Reading a designed interface on an aspartyl protease, one mutant at a time

The target is an aspartyl protease from Muribaculaceae, or possibly one domain of it. Enzymes of this family cut peptide chains with the help of catalytic aspartates. The binder is a 94-residue miniprotein.

Target sequence: MSISIANSIQCVGLPIIVTSTKPHLNFLVDTGASHNVIFSFVYEGLLDFFTKLGTEGTTFGIEGNMIKTQEVKAVITFGEKPSETVFSVIEADEAVNHLEESNGFQLHGILGVDFLTKNKWIIDFDKLKITLPSE

Starting binder sequence: MLKLSFNPKGKIVEIDFDDDDDDDSDDILAVFKKIIRSLLIETGTEDLTLKKVKKLDGGAEFDVEDEDGKEYSFFAFKHKGRVRVLQKSEDDDD

Backbone model:
């Protein structure tokens, strides 16, 4: 099955996809990100949609550069395929805010390589669509 | 006094709200633009009418209608100094 990204490429210049069930959330498909992101204003505005994971106090890496983020999960659906997905709750940075202002568009999160590989998405920039394998 | 401008992909017919300040009209247009683009990406709908803006606790509700009469509701609010928009996930019967 396929979901078009033609309108998002024309409108925003980026592959944006929207969840098929409520709540409808706008996700950037970002092959340059390893993990999924949900912006803090989305998490805080939709607390009942997300489940907190018990990862507070879990740290990795070296002190001085450590960033602790709340991890949450939710079931997001594209087409008819629900996927339980883990997100880091992150405040939108100035680059994301600038993108939103320049395009007059509200972004809610980012889908990273973890999501794309788990769900076996094929991004077709020739036909401007995302193909989801039938299973 | 409310000042409106045409969006190339959207139409503004009438705005019914109690707020009278000029600064609010710029915010309303910015929110409506976000709604137009979100629905274009979600559904392919290009012709939207902003039907109502209603102040609520913590933000404003924006009710829009497409050319087929289907209605959508969005909640606009400030979060850490920036205007953000979420589509409302209220009950519907579809």
């Amino acid at each position: 099955m396929s979901i078009s990204i033609a309108n998002s490429i024309q409108c925003v210049g980026l592959p944006i996809i929207v969840t098929s069930t409520k709540p409808h959330l706008n996700f950037l498909v970002d092959t340059g990100a390893s993990h999924n992101v949900i912006f803090s204003f989305v998490y805080e505005g939709l607390l009942d949609f997300f489940t907190k994971l018990g990862t507070e106090g879990t740290t990795f890496g070296i002190e001085g550069n450590m960033i602790k983020t709340q991890e949450v999960k939710a079931v997001i659906t594209f087409g008819e395929k629900p996927s339980e997905t883990v997100f880091s709750v992150i405040e939108a940075d100035e680059a994301v805010n600038h993108l939103e202002e320049s395009n007059g568009f509200q972004l809610h999160g980012i889908l990273g390589v973890d999501f794309l590989t788990k769900n076996k998405w094929i991004i077709d920039f020739d036909k401007l669509k995302i193909t989801l394998p039938s299973e | 006094m409310l000042k409106l401008s045409f969006n190339p992909k959207g139409k503004i017919v009438e705005i019914d709200f109690d707020d009278d300040d000029d600064d609010d009209s710029d915010d309303i247009l910015a929110v409506f633009k976000k709604i137009i683009r979100s629905l274009l990406i979600e559904t392919g709908t290009e012709d939207l009418t902003l039907k109502k803006v209603k102040k609520l606790d913590g933000g404003a509700e924006f009710d829009v209608e497409d050319e087929d009469g289907k209605e959508y509701s969005f909640f606009a609010f400030k979060h850490k100094g920036r205007v953000r928009v979420l589509q409302k996930s209220e009950d519907d019967d579809d």

Structures and outcomes alike are a prediction model's view of the interface; nothing here was measured in a lab.

The binder meets the target with one helix and two strands. Along the helix, K33, K34 and R37 face the target's 103–106 stretch, L40 lies against the target's C11, I41 reaches the target's S8, I16 and F105, and E42 sits by the target's V18 and H24. On the strands, F77 and H79 meet the target's F41, while L86 covers the target's V42 and G45. R82 and R84 face the target's acidic E101 and E100. The backbone of V85 hydrogen-bonds to the target's Q106 and H108.

Each mutant below is built on the current lead, meaning the best design so far, and is compared with it. The first lead is the starting design.

1. After L40I, E42A and L86I, the binder is predicted to hold on to the target more loosely than the current lead does. I40 keeps its backbone hydrogen bond to the target's N7 but loses L40's packing on C11. A42 still touches V18 but no longer reaches H24. I86, in contrast, gains packing on the target's F41 and L46. The losses on the helix may outweigh that gain, though the three replacements cannot be separated. The lead stays as it was.

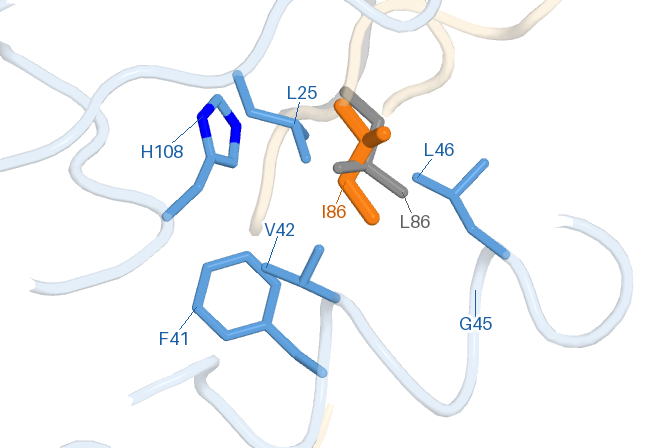
L86I, with the old side chain in gray, the new one in orange and the target's L25, F41, V42, G45, L46 and H108 in blue. Only one of the repeated predictions is pictured each time, with dashes for its possible hydrogen bonds; the text counts only contacts that most of the models share.

2. Binding of the target by this binder after K33E, E42K and G44E is predicted to deteriorate. K33 packs on the target's G104, and E33 only grazes it. K42 keeps E42's packing on V18 and H24, and E44 comes no closer to the target's N7 than glycine did. Elsewhere, the binder's R37 loses its packing on C11. Three charge changes that find no clear new partner may be the problem, but the contacts explain little. The lead is unchanged.

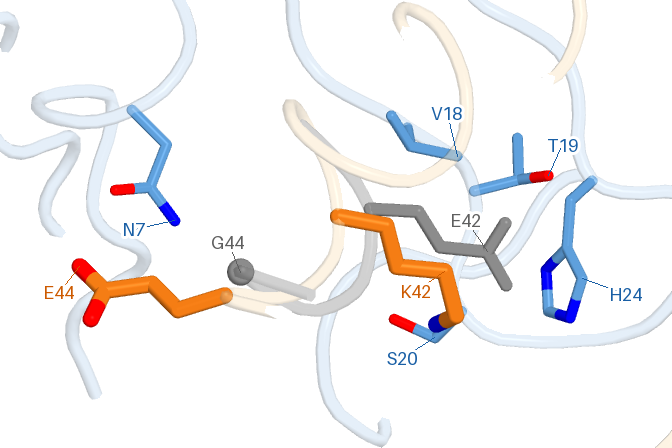
E42K and G44E beside the target's N7, V18, T19, S20 and H24.

3. The F77Y, L86Y variant is predicted to be a weaker binder than the current lead. F77 packs on the target's F41; Y77 instead hydrogen-bonds to the backbone of F41. L86 packs on V42 and G45, whereas Y86 gives up both and leans on L46. A plausible reading is that polar hydroxyls suit these two greasy positions less well. A new salt bridge between the binder's E90 and the target's K22 does not rescue the result. The lead stays.

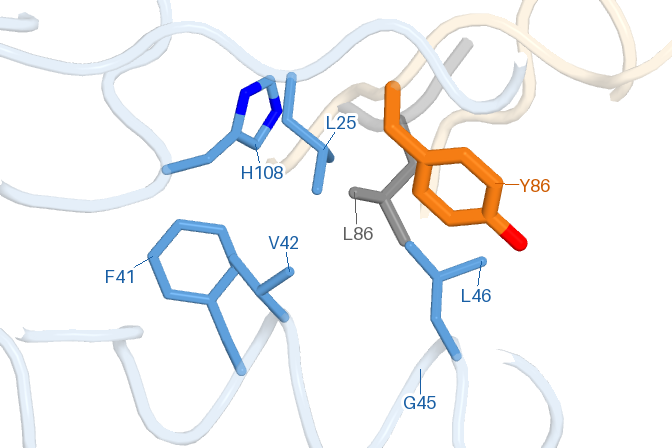
L86Y among the target's L25, F41, V42, G45, L46 and H108.

4. Under F77L, R82I and V85N, predicted affinity for the target goes down by a large margin. The model no longer settles on a placement it trusts, so no new contacts can be read. In the lead, F77 packs on the target's F41, R82 pairs with the acidic E101 and packs on N97, and V85 packs on Q106. One likely cost is R82's positive charge, which isoleucine cannot replace, but any of the three could be to blame. None is carried forward.

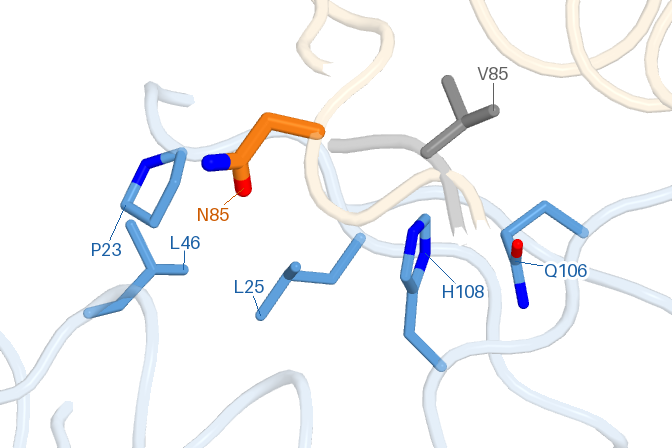
V85N laid onto the earlier design's pose, with the target's P23, L25, L46, Q106 and H108.

5. After K34V and E42H, the binder is predicted to hold on to the target more loosely than the current lead does. K34 packs on the target's F105 and hydrogen-bonds to Q106. V34 does neither and rests on G104 instead. H42 keeps E42's contacts with V18 and H24. The lost hydrogen bond at 34 is a reasonable suspect, since valine's side chain cannot form one. The lead keeps K34 and E42.

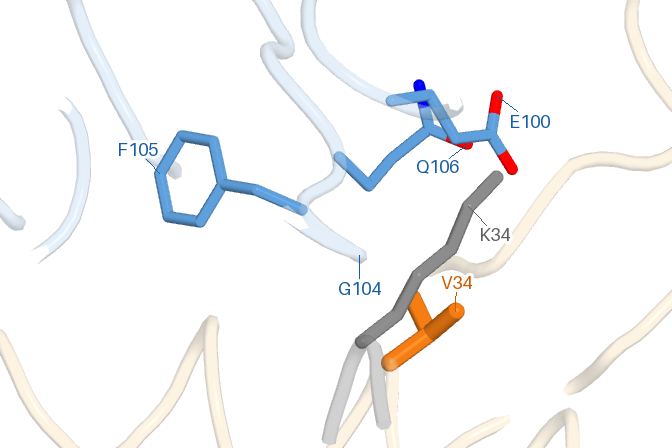
K34V facing the target's E100, G104, F105 and Q106.

6. Binding of the target by this binder after I41R, K80R and R84Y is predicted to deteriorate badly. Again there is no dependable pose to inspect. In the lead, I41 packs on the target's S8, I16 and F105, K80 pairs with E91, and R84 pairs with E100. K80R preserves charge, so I41R looks the more suspicious: it puts a charge where a greasy side chain sat. R84Y removes a charge and could matter too. The lead is unchanged.

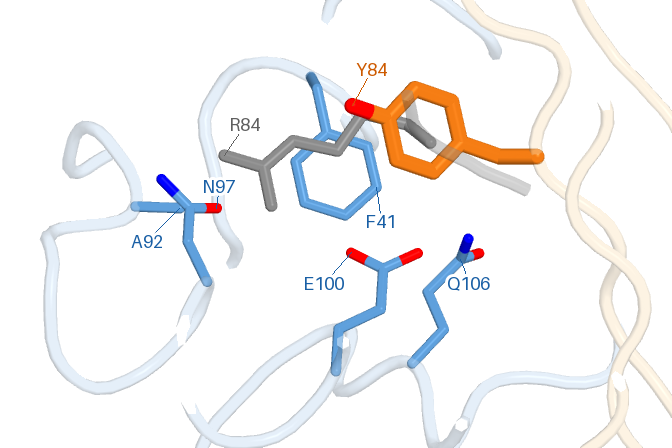
R84Y near the target's F41, A92, N97, E100 and Q106.

7. The K34L, H79Y, R84V variant is predicted to be a weaker binder than the current lead. L34 packs on the target's E100, G104 and F105 but loses K34's hydrogen bond to Q106. Y79 keeps H79's packing on S40 and F41 and adds E44, without the old hydrogen bond to E44. V84 retains only F41, dropping N97, E100 and Q106, while the binder's R82 picks up a salt bridge with E100. An uncharged leucine beside acidic E100 may be part of the cost. The lead stays.

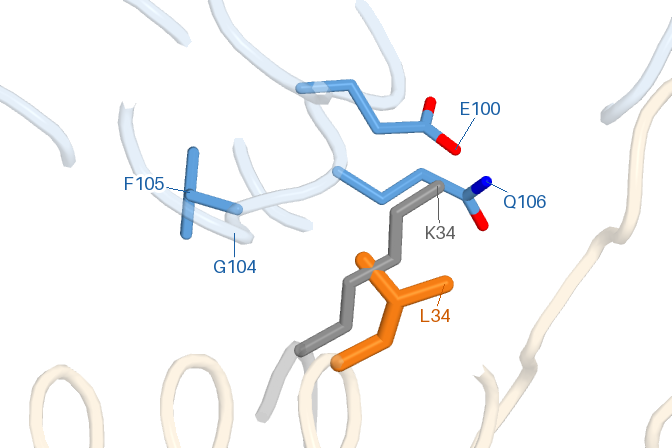
K34L against the target's E100, G104, F105 and Q106.

8. Under E42L, R82N and L86Q, predicted affinity for the target goes down. L42 packs on the target's V18 and H24, just as E42 does. N82 still packs on N97 but loses the salt bridge with E101. Q86 keeps V42 and trades G45 for L46. The missing charge at 82 and the polar side chain at 86 both look costly, and the mutant cannot say which matters more. The lead is unchanged.

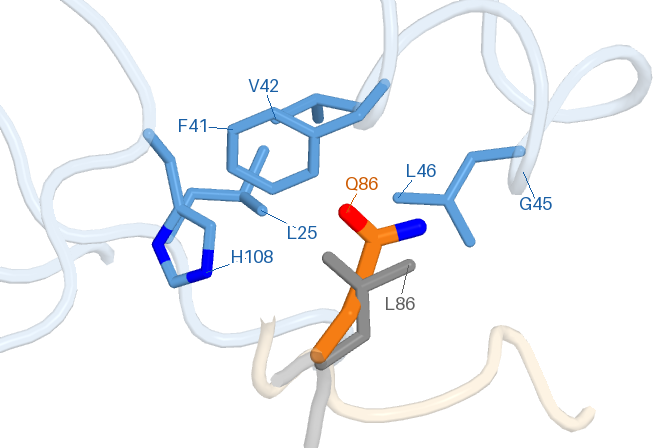
L86Q beside the target's L25, F41, V42, G45, L46 and H108.

9. After R37A and V85G, the binder is predicted to hold on to the target far more loosely than the current lead does. No trustworthy pose comes back. In the lead, R37's side chain hydrogen-bonds to the backbone of the target's C11 and N103 and packs on C11 and G104. Alanine is too short and nonpolar to do that, which probably hurts. V85G also strips a side chain that packs on Q106, so the blame is shared. Neither is kept.

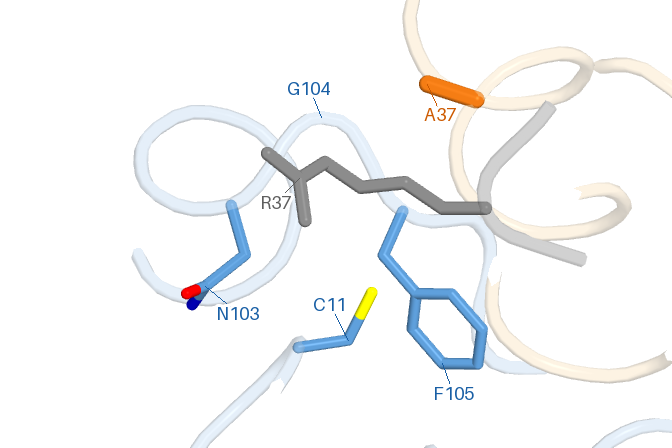
R37A laid onto the earlier design's pose, with the target's C11, N103, G104 and F105.

10. Binding of the target by this binder after K34R, S38D and R82K is predicted to remain comparable. R34 keeps K34's contacts with the target's F105 and Q106 and adds a salt bridge with E100. D38 keeps S38's hydrogen bond to N26 and gains another to the backbone of Q106. K82 holds on to both N97 and E101. Positions 34 and 82 stay positive, which may be why little is lost. The extra contacts bring no predicted gain, however, so the lead stays as it was.

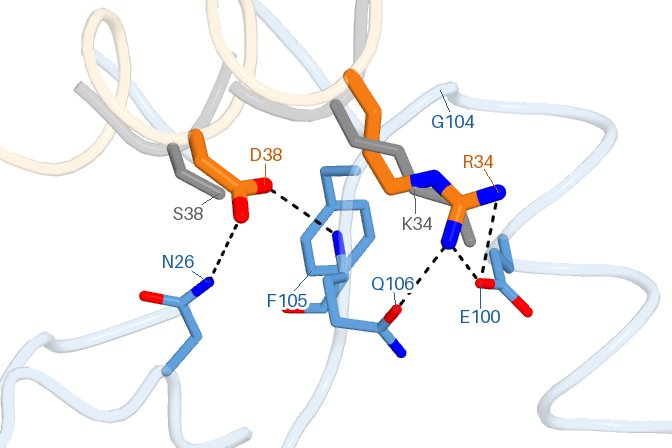
K34R and S38D with the target's N26, E100, G104, F105 and Q106.

11. The K34E, R37A, L40Q variant is predicted to be a far weaker binder than the current lead. E34 sits close to the target's E100, negative against negative. A37 loses R37's hydrogen bonds to C11 and N103 and packs on F105 instead. Q40 keeps L40's contacts with N7 and C11. Charge repulsion at 34 and the missing arginine at 37 are both credible causes, and they arrive together. The lead is unchanged.

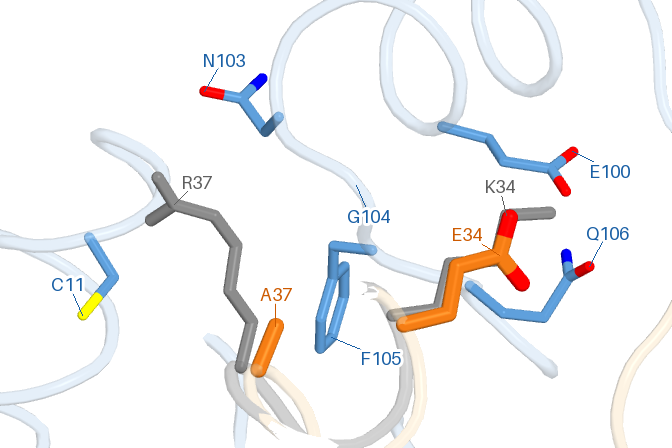
K34E and R37A facing the target's C11, E100, N103, G104, F105 and Q106.

12. Under I41V, H79Y and K88I, predicted affinity for the target goes up. V41 keeps all of I41's packing, on the target's S8, I16 and F105. Y79 keeps H79's contacts with S40, F41 and E44, and adds a hydrogen bond to S40 and packing on E44. Residue 88 has no steady contact before or after. Tyrosine, both aromatic and polar, may suit this mixed patch, though the gain belongs to the set. All three replacements are carried forward, so the new lead has V41, Y79 and I88.

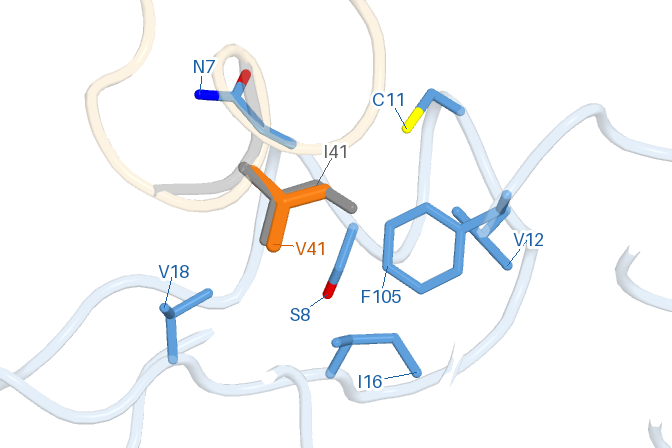
I41V among the target's N7, S8, C11, V12, I16, V18 and F105.

13. After R84V and L86I, the binder is predicted to hold on to the target more tightly than the current lead does. V84 keeps R84's packing on the target's F41 but gives up N97, E100 and Q106. I86 leaves V42 and G45 for P23 and L46. Around them, the binder's R82 now packs on F41 and R37 gains a hydrogen bond to N103, while E42 loses H24. A small greasy side chain may simply suit the spot beside F41. Both replacements are carried forward, joining V41, Y79 and I88 in the new lead.

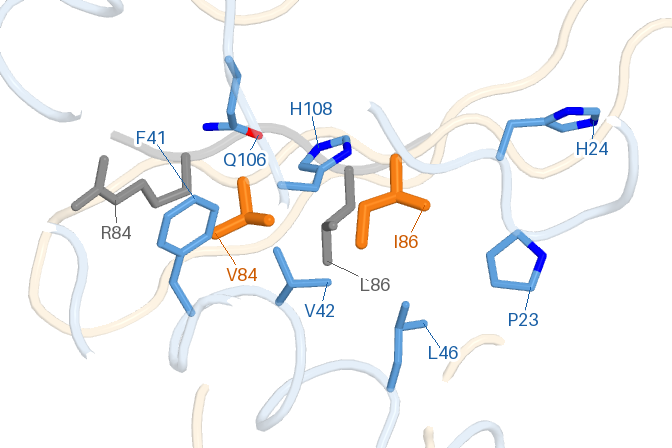
L86I and R84V with the target's P23, H24, F41, V42, L46, Q106 and H108.

14. Binding of the target by this binder after P8M, R37Y and V41I is predicted to deteriorate. Y37 packs on the target's N103, G104 and F105 but loses R37's hydrogen bonds to C11 and N103. I41 keeps S8 and F105 and swaps I16 for V12. Residue 8 has no steady contact either way. The lost hydrogen bonds at 37 are the clearest deficit, though not an isolated one. The lead is unchanged.

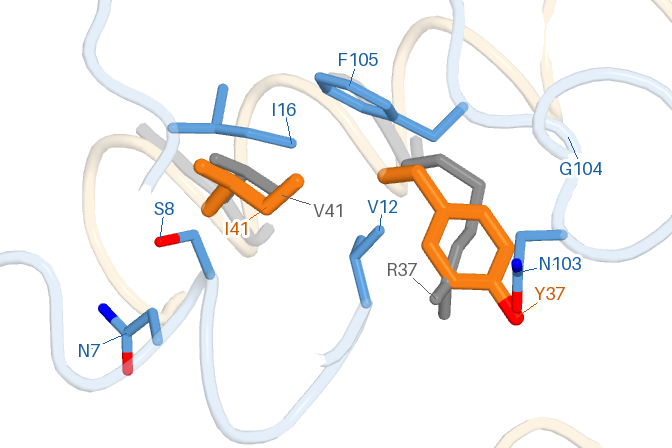
V41I and R37Y with the target's S8, V12, I16, N7, N103, G104 and F105.

15. The R37K, V84R variant is predicted to be a weaker binder than the current lead. K37 keeps the hydrogen bond to the backbone of the target's N103 but loses those to C11 and to the N103 side chain. R84 recovers its salt bridge with E100 and its contacts with N97 and Q106, yet the binder's R82 loses its grip on F41 and N97. Lysine's smaller hydrogen-bonding capacity at 37 may contribute. The lead keeps R37 and V84.

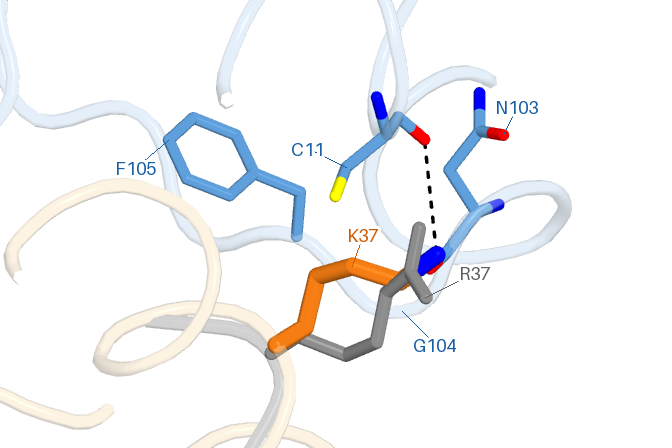
R37K with the target's C11, N103, G104 and F105.

16. Under L40V and R82F, predicted affinity for the target drops sharply. The pose is not reliable enough to read. In the lead, L40 packs on the target's C11, and R82 packs on F41, hydrogen-bonds to N97 and pairs with E100. Phenylalanine could still pack, but it cannot supply the charge, which is the likelier loss. L40V may add to it. The lead stays.

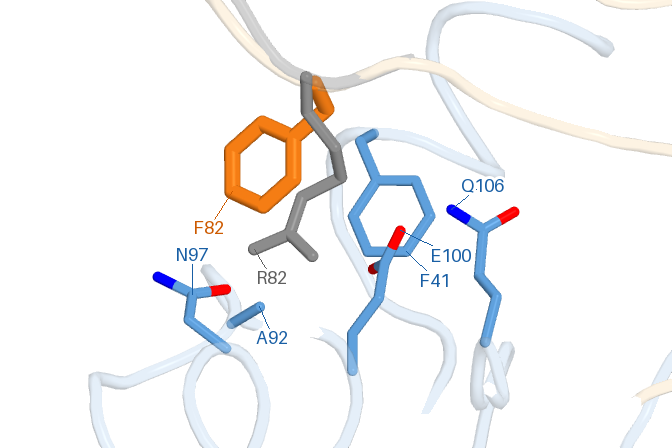
R82F near the target's F41, A92, N97, E100 and Q106.

17. After K34E, Y79L and I86N, the binder is predicted to hold on to the target far more loosely than the current lead does. No believable pose emerges. In the lead, K34 pairs with the target's E100, Y79 packs on F41 and E44, and I86 packs on P23 and L46. Reversing the charge opposite E100 is an obvious concern, and so is a polar asparagine in I86's greasy spot. Nothing is carried forward.

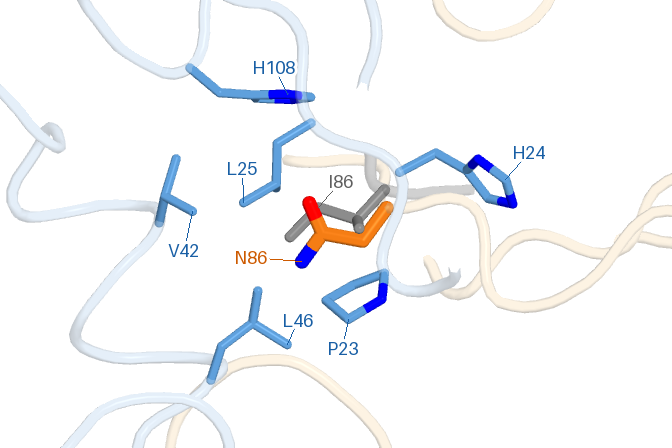
I86N laid onto the earlier design's pose, with the target's P23, H24, L25, V42, L46 and H108.

18. Binding of the target by this binder after R37Y, S38D and L40I is predicted to deteriorate badly. The whole pose shifts. Y37 packs on the target's V12, N103, G104 and F105 but makes none of R37's hydrogen bonds. D38 stays at the edge of N26 and F105, as S38 does, and I40 still packs on C11. Losing the arginine is the most visible change, but the shift blurs any single cause. The lead is unchanged.

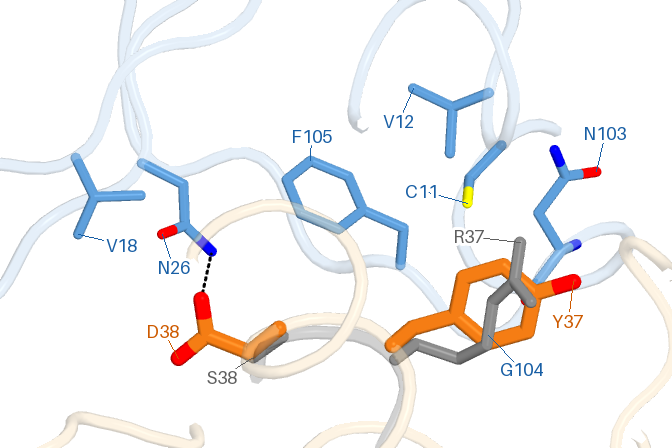
R37Y and S38D with the target's C11, V12, V18, N26, N103, G104 and F105.

The best design overall is therefore mutant 13, which carries I41V, H79Y, R84V, L86I and K88I. It is predicted to bind better than the starting design, with a confidently modelled interface.

Final binder sequence: MLKLSFNPKGKIVEIDFDDDDDDDSDDILAVFKKIIRSLLVETGTEDLTLKKVKKLDGGAEFDVEDEDGKEYSFFAFKYKGRVVVIQISEDDDD

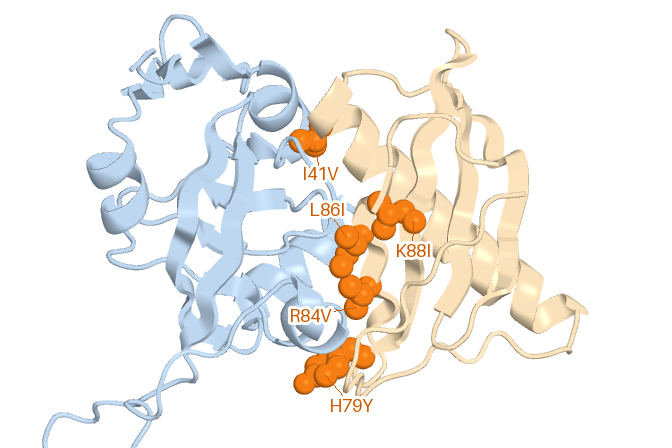
The whole final complex, with the target in pale blue, the binder in pale orange and the side chains that differ from the start as orange spheres.

What this target wants from a binder

Every mutant combines replacements, so these lessons are what the predictions favor, not isolated effects.

The firmest theme is positive charge facing the target's E100 and E101. At binder position 82, arginine stays in the lead and lysine appears in a comparable mutant, while asparagine, isoleucine and phenylalanine all appear in weaker ones. Position 34 favors lysine or arginine over valine or leucine, and both mutants with glutamate there fare far worse. Position 37 favors arginine, which reaches the target's C11 and N103; alanine, tyrosine and even lysine all sit in weaker mutants.

On the helix, position 41 wants a greasy side chain such as valine or isoleucine against the target's S8 and F105; arginine there is best avoided. L40 and E42 are safest left alone, although several of their replacements keep the old contacts, so the reason is unclear.

On the strands, keep phenylalanine at 77 and favor tyrosine at 79, beside the target's F41 and E44. Valine at 84 and isoleucine at 86 work together in the final design, but each also appears in an earlier weaker mutant, so their value may depend on their surroundings. At 86, polar asparagine and glutamine and bulky tyrosine look unpromising. Valine at 85 deserves caution too: its backbone bonds to the target's Q106 and H108, and both mutants that change it fare far worse.